Researcher: The target is a cupin from Pseudomonadota, possibly one domain of a larger protein: MHSLHLLAFSFAACLQPVGLAYAEPAKESHTAVYELEWAQTPFGPEAAPVAGDFTNGQHITYIKFPAGMVTPVHTHSTDYVGVVITGVTRHWLPGKPESKKILPAGSHWAIPANIDHVSECLSGVECVMAIYQDAAFDFVPKAD

The starting binder is a nanobody: EVQLVESGGGLVQAGGSLRLSCVASGIITDDLWLAWYRQPPGNERDWVATIYRDVTMYADSVKGRFTVSRDNAKNTLYLQMNSLEPEDTATYYCWDWDRNIWGQGTLVTVSS

Here is the predicted structure of the unmutated complex.
């Protein structure tokens, strides 16, 4: 109880809660495709944010696959929905031949959490997709 | 703070082989996402290979020619490069994604 009066002297400690945990208010924004900030990922593709931070919670993120890329069989811990922006893709489940549908630009797909799947960029140019998740992105690959 | 130091680069004839090493100053475990990237002269940095636990992944341009591996006892990441082509000429970097640490790079020059 007495320590509270001494805290007035340590306002450096009092500053730590204000603004640190607060999310910034939503702001109108406009980003052209040529202004996207691409970052490398250790999974091979590059990522660019649209909304949120894919390492920390709900997000919409552009994912760019090099032309011809095929992922290992993998899962994610959270459901995701994807939309094809450029290129020609396929997002299929082992053991489900009907899931090997070719998805050109404008197509969309969804894969639930913990479901084995493979993603491919079939086109001779890189593939760009937008993905949405309610939680942070992860990538849980399986050995071949 | 962990640091990564690449070595093993040099001049090699087309068709030759080279083994790159990336030594970490700290502990390397299977649970780290470790990658090789390369930057050709005058170009952007390109993904080459990644290792995570028992999974390896490769860019199409190097599949079948390059092999990434790890020796945790030596805190070292390796890139075995076989059947080298002039287009493989680049500065090669290792990346610890979990710690967001890049090495300073090692130059590989493949002559025709």
């Amino acid at each position: 109880m007495h320590s509270l009066h001494l805290l007035a002297f340590s306002f450096a400690a009092c500053l730590q809660p204000v603004g640190l945990a607060y999310a910034e208010p939503a702001k109108e924004s406009h980003t052209a495709v040529y202004e996207l900030e691409w970052a490398q990922t250790p999974f091979g593709p590059e990522a660019a944010p649209v909304a949120g931070d894919f390492t920390n919670g709900q997000h919409i993120t552009y994912i760019k696959f090099p032309a011809g890329m095929v992922t290992p069989v993998h899962t994610h811990s959270t459901d995701y929905v994807g939309v094809v922006i450029t290129g020609v893709t396929r997002h299929w489940l082992p053991g489900k031949p009907e899931s090997k549908k070719i998805l050109p630009a404008g197509s969309h797909w969804a894969i639930p959490a913990n479901i084995d799947h493979v993603s491919e960029c079939l086109s001779g140019v890189e593939c760009v997709m937008a993905i949405y998740q309610d939680a942070a992105f992860d990538f849980v690959p399986k050995a071949d | 703070e962990v640091q990564l130091v690449e070595s093993g680069g040099g001049l090699v004839q087309a068709g030759g082989s080279l083994r790159l090493s990336c030594v970490a100053s700290g502990i390397i475990t299977d649970d780290l996402w470790l990658a090789w990237y390369r930057q050709p002269p005058g170009n952007e940095r390109d993904w080459v290979a990644t290792i995570y636990r028992d999974v390896t992944m490769y860019a199409d341009s190097v599949k079948g020619r390059f092999t990434v591996s790890r020796d945790n006892a030596k805190n070292t990441l390796y890139l075995q490069m076989n059947s080298l082509e002039p287009e493989d000429t680049a500065t090669y970097y290792c990346w610890d994604w979990d710690r967001n640490i890049w090495g300073q790079g090692t130059l590989v020059t493949v002559s025709s």

Where does it sit?

Modeller: On a patch of strands and loops, including the target's Gln40 to Gly44, Pro72, Phe139 and Pro141. The structures and all effects on binding are computed, not measured. Numbering is sequential along each chain, with no antibody scheme.

Researcher: Take the best design so far as the template. What does Trp97→Phe in CDR3 do to binding?

Modeller: It enhances predicted binding, and this mutant becomes the template. The smaller ring still rests on target Pro42. Elsewhere, binder Trp47 gains target Phe43, while binder Met57 loses target Phe139. These shifts don't clearly explain the gain.

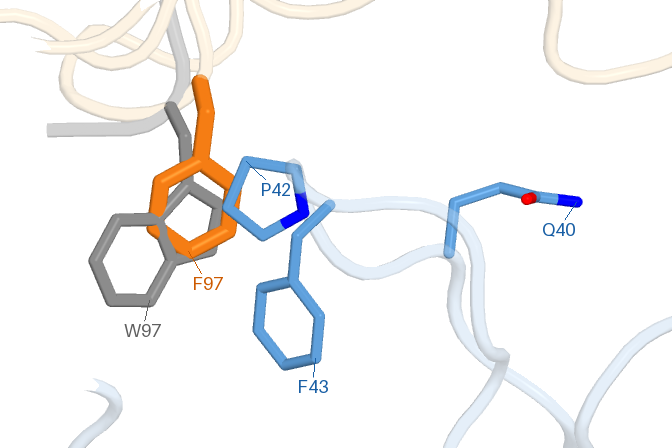
Trp97→Phe, with the old side chain gray, the new one orange, and target Gln40, Pro42 and Phe43 blue. In every panel, a dashed line is a polar contact in that particular model; the text follows the consensus of the predictions, so the two can differ.

Researcher: How do Thr50→Ser and Tyr52→Trp in CDR2 look, together with Phe97→Asp?

Modeller: Poor; predicted binding deteriorates sharply, with no reliable pose. In the template, binder Thr50 hydrogen-bonds to target Pro42's backbone, and the two rings lie against target Pro141 and Pro42. Disturbing any of these could be responsible.

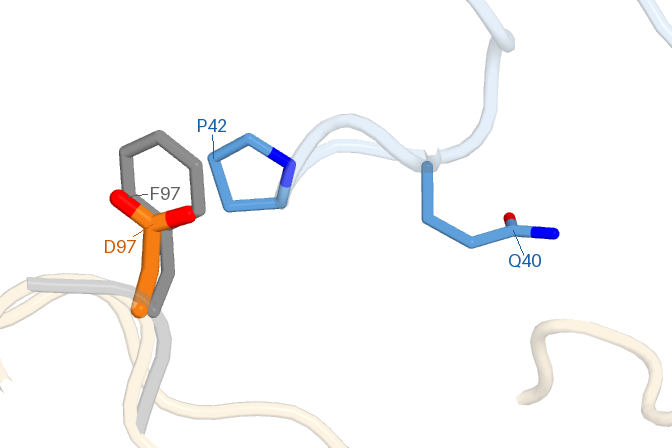
Phe97→Asp near target Gln40 and Pro42, with the mutant laid onto the template's pose.

Researcher: Is Tyr52→Ile good or bad news?

Modeller: Bad: modelled binding suffers greatly, and the nanobody's placement becomes uncertain. The tyrosine lies against target Pro141. Aromatic faces suit proline rings, and branched isoleucine probably cannot reproduce that fit.

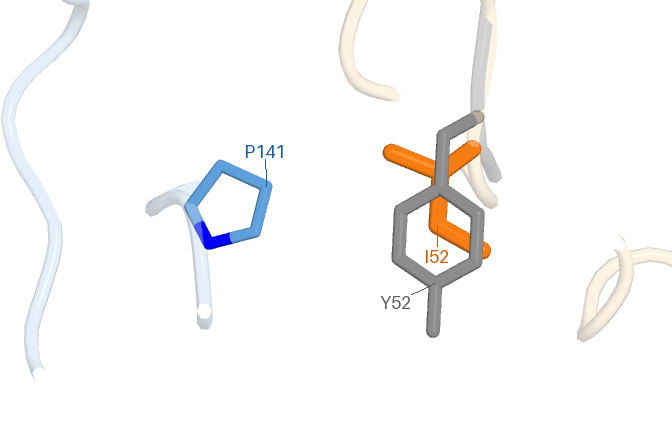
Tyr52→Ile beside target Pro141.

Researcher: Summarise the consequence of Phe97→Asp alone.

Modeller: Greatly reduced predicted binding, without a dependable pose. A charged group replaces the ring covering target Pro42, plausibly a poor match for that nonpolar surface. This mutation could account for the earlier triple mutant's drop, though that doesn't clear its companions.

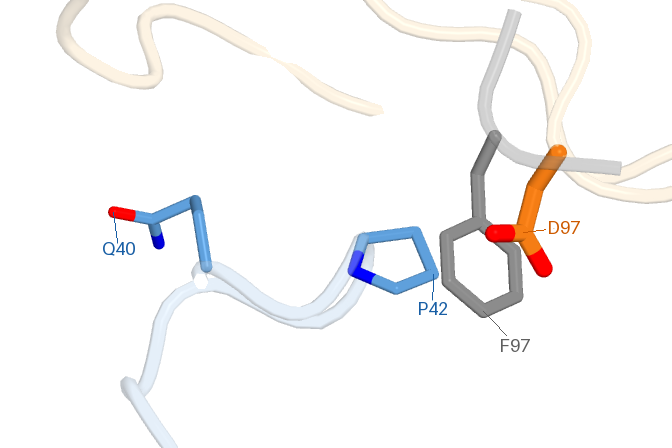
Phe97→Asp with target Gln40 and Pro42.

Researcher: How does Arg53→Lys in CDR2 look with Phe97→Trp and Asn100→Asp in CDR3?

Modeller: Poor; computed binding falls a long way. Binder positions 53 and 100 have no consistent target contact before or after. The tryptophan keeps target Pro42 and adds Phe43, which binder Trp47 loses. The contacts don't explain so large a drop.

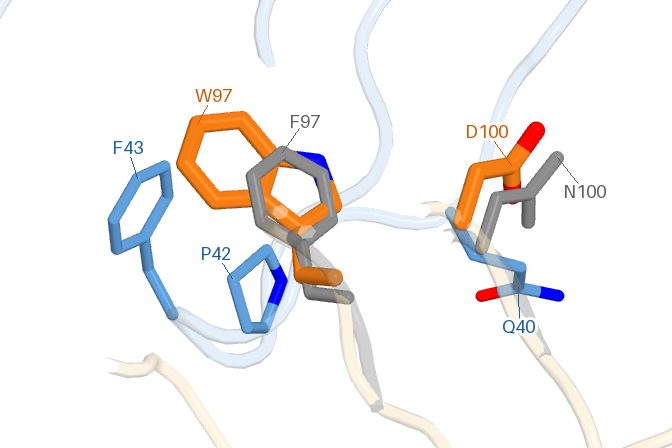
Phe97→Trp and Asn100→Asp with target Gln40, Pro42 and Phe43.

Researcher: What's the news on Met57→Leu in CDR2?

Modeller: Predicted binding suffers. Both side chains touch target Phe43 and Pro72, so the cause is unclear; shorter, branched leucine may fit them less closely.

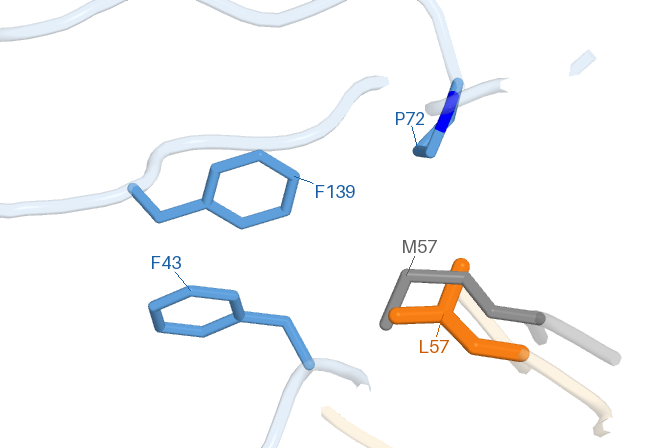
Met57→Leu beside target Phe43, Pro72 and Phe139.

Researcher: Summarise the effect of Trp33→Val in CDR1 with Arg53→Lys and Met57→Trp.

Modeller: Enhanced predicted binding, and all three enter the template. Binder Trp57 keeps target Phe43 and Pro72, adds Phe139, and hydrogen-bonds to Phe43's backbone. Binder Val33 retains target Pro42 and Phe43 but gives up Phe139 and Pro141, the latter now touched by binder Lys53.

Binder Val55 also reaches target Pro72, while target Gln40 loses a hydrogen bond with binder Tyr37 and gains a backbone one with binder Arg45. Shrinking one side chain may make room for the new tryptophan, but no mutation earns the credit alone.

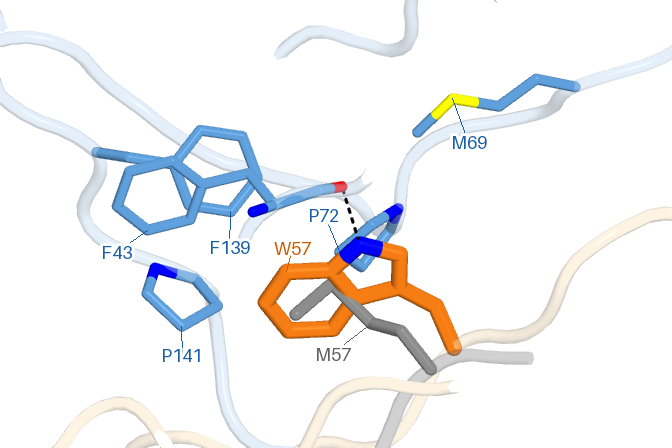
Met57→Trp among target Phe43, Met69, Pro72, Phe139 and Pro141.

Researcher: How does Trp57→Phe look?

Modeller: Poor; modelled binding deteriorates severely, leaving no trustworthy pose. Phenylalanine is aromatic but smaller, and lacks the ring NH that can bond to target Phe43's backbone. Either difference may matter.

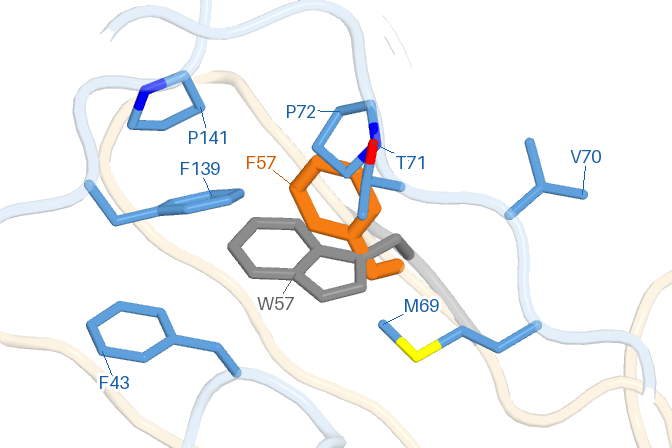
Trp57→Phe laid onto the template's pose, near target Phe43, Pro72, Phe139 and Pro141.

Researcher: Are Val33→Leu, Thr50→Ala and Phe97→Tyr together good or bad news?

Modeller: Bad: binding is expected to suffer heavily, and the pose is unresolved. All three template residues meet target Pro42. Alanine removes a hydrogen-bonding hydroxyl, while leucine and tyrosine add bulk, so lost bonding or crowding could contribute.

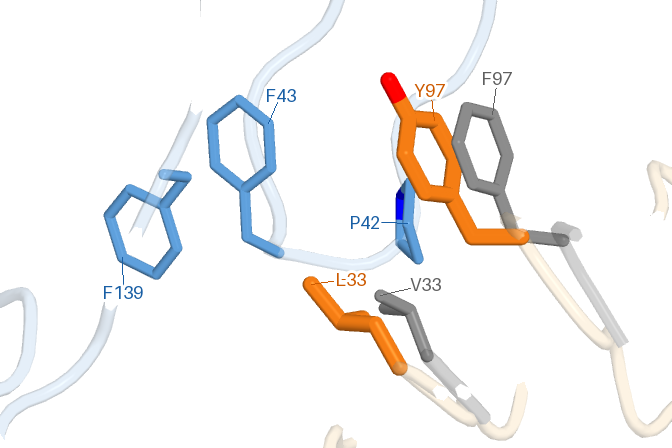
Val33→Leu and Phe97→Tyr with target Pro42, Phe43 and Phe139.

Researcher: What follows from Ala35→Phe in CDR1?

Modeller: Much weaker predicted binding, with no settled placement. The alanine only grazes target Pro42, but light contact need not mean spare room. A phenyl ring probably overfills the space.

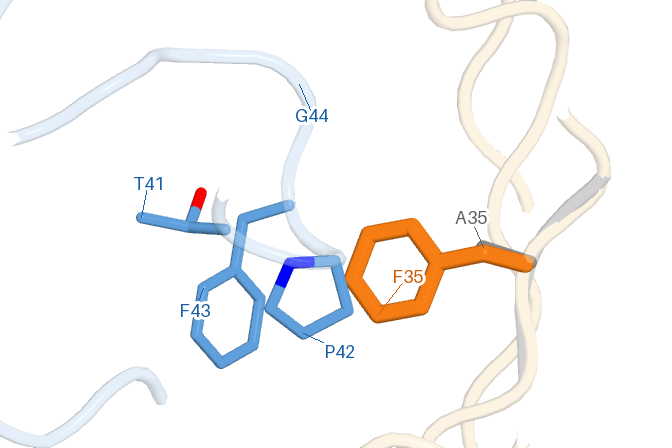
Ala35→Phe laid onto the template's pose, beside target Thr41, Pro42, Phe43 and Gly44.

Researcher: How do Tyr52→His, Val55→Tyr and Trp57→Phe look, all in CDR2?

Modeller: Poor; computed binding drops steeply, and no clear pose emerges. In the template, binder Tyr52 meets target Pro141, and binder Val55 meets target Pro72, Pro141 and Ala143. Trp57→Phe is already very costly alone, so this says little about the other two.

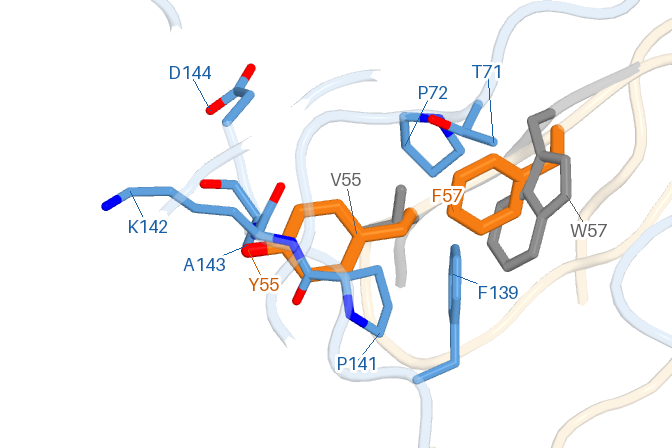
Trp57→Phe and Val55→Tyr laid onto the template's pose, near target Pro72, Phe139, Pro141 and Ala143.

Researcher: What's the news on Leu32→Asn in CDR1 with Lys53→Arg and Trp57→Met?

Modeller: Predicted binding suffers badly, with no reliable placement. Binder Leu32 has no stable target contact to lose. The reversions leave neither binder position 33 nor 57 with a tryptophan, which may uncover target Phe139, though the mutations aren't separated.

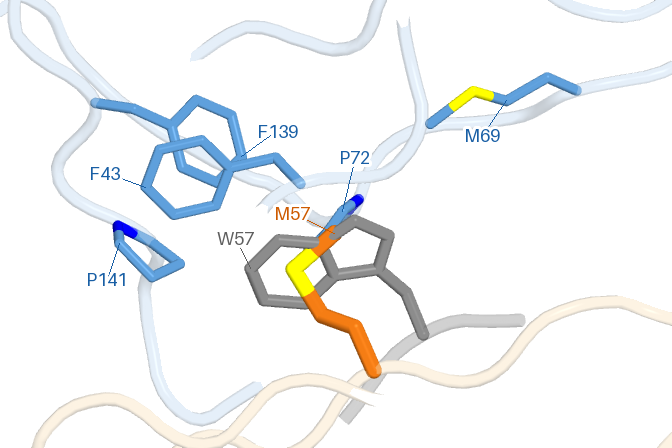
Trp57→Met with target Phe43, Met69, Pro72, Phe139 and Pro141.

Researcher: Summarise the consequence of Lys53→Phe.

Modeller: Reduced modelled binding. The lysine leans on target Pro141, whereas phenylalanine finds no lasting contact. A flexible chain may reach where a rigid ring cannot, although arginine also lacks that contact in an earlier template.

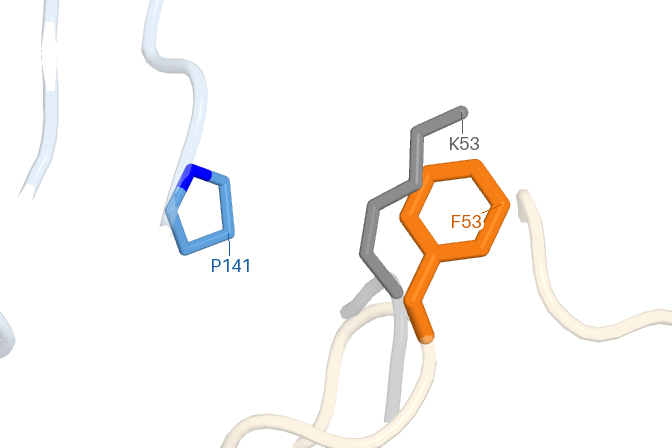
Lys53→Phe near target Pro141.

Researcher: How does Val33→Gly look with Trp95→Tyr and Phe97→Tyr in CDR3?

Modeller: Poor; predicted binding deteriorates greatly, and the pose is uncertain. Binder Trp95 spans target Gln40, Thr41 and Pro42, and the other two positions also touch that proline. Together the mutations may dismantle its nonpolar enclosure.

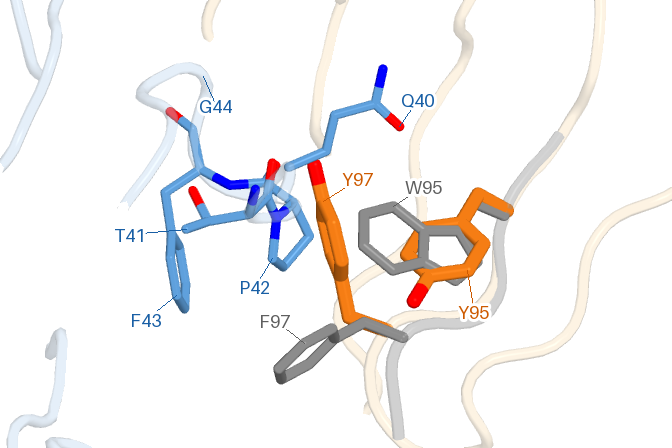
Phe97→Tyr and Trp95→Tyr laid onto the template's pose, along target Gln40 to Gly44.

Researcher: Is Phe97→Trp alone good or bad news?

Modeller: Good news: predicted binding rises, and this becomes the template. The larger ring keeps target Pro42 and adds Phe43. The starting design's Trp97 touches only the proline, and phenylalanine is preferred there, so the best ring seems to depend on its neighbours, perhaps binder Val33. The earlier drop alongside Asn100→Asp could reflect that mutation or the different surroundings.

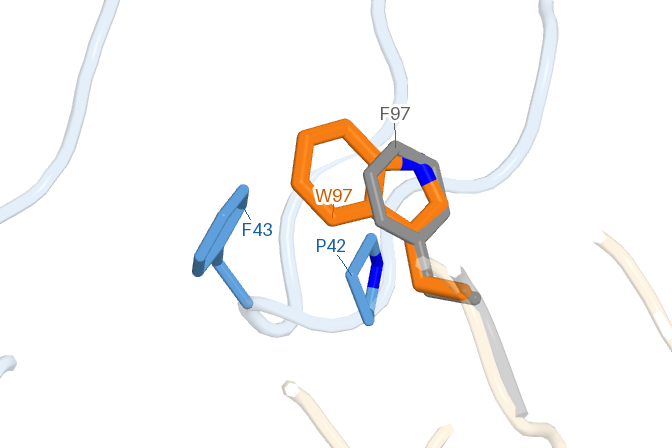
Phe97→Trp beside target Pro42 and Phe43.

Researcher: Summarise the effect of Thr50→Val.

Modeller: Reduced computed binding, so the template stands. Similarly shaped valine still touches target Pro42 but cannot hydrogen-bond to its backbone, suggesting the hydroxyl matters. Binder Trp47 now touches and bonds to that proline but loses target Met69, and binder Asp60 loses target Gly68.

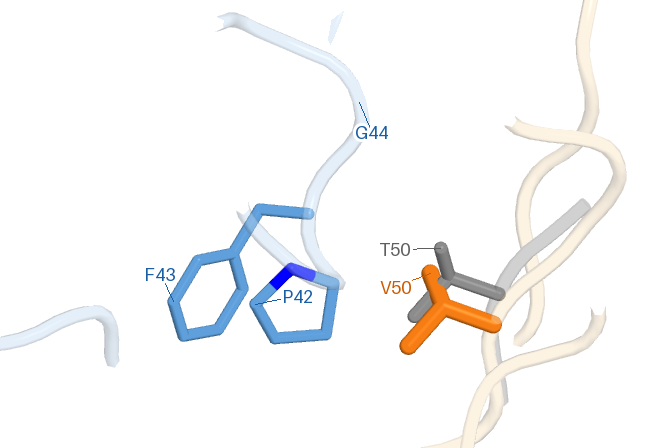
Thr50→Val beside target Pro42, Phe43 and Gly44.

Researcher: Which design is best overall?

Modeller: The one carrying Trp33→Val, Arg53→Lys and Met57→Trp, with its original Trp97 restored. Its interface is confidently modelled, and its predicted binding is far better than the starting design's: EVQLVESGGGLVQAGGSLRLSCVASGIITDDLVLAWYRQPPGNERDWVATIYKDVTWYADSVKGRFTVSRDNAKNTLYLQMNSLEPEDTATYYCWDWDRNIWGQGTLVTVSS

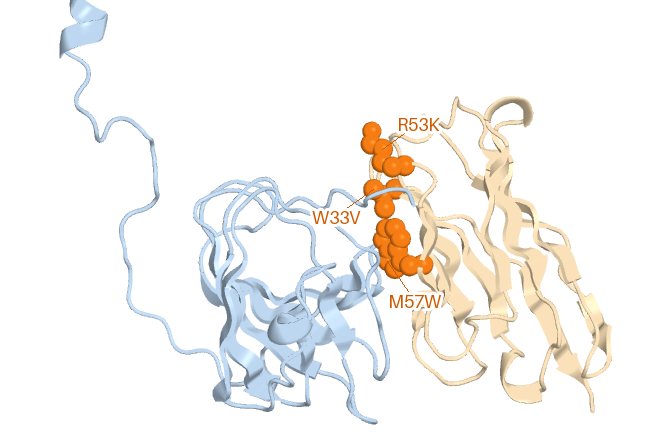
The final complex, with the target pale blue, the binder pale orange, and side chains differing from the start as orange spheres.

Researcher: What does this target want from a binder?

Modeller: The predictions favor nonpolar cover for its prolines and phenylalanines, plus hydrogen bonds to its backbone. Around target Pro42, that means the binder's compact Val33, small Ala35, hydroxyl-bearing Thr50, and aromatic Trp95 and Trp97. Alongside binder Val33, they favor tryptophan at 57, bonding to target Phe43 and spanning Pro72, Phe139 and Pro141. Binder Tyr52, Lys53 and Val55 also cover that last proline. The binder's framework Tyr37, Arg45, Trp47 and Asp60 add contacts, though alternatives there are untested.

On the binder, the predictions disfavor aspartate at 97, a bulky ring at 35, isoleucine at 52, phenylalanine at 53, a smaller ring at 57, and losing the hydroxyl at 50. They also suggest choosing side-chain sizes together, since the preferred ring at 97 changes with its surroundings.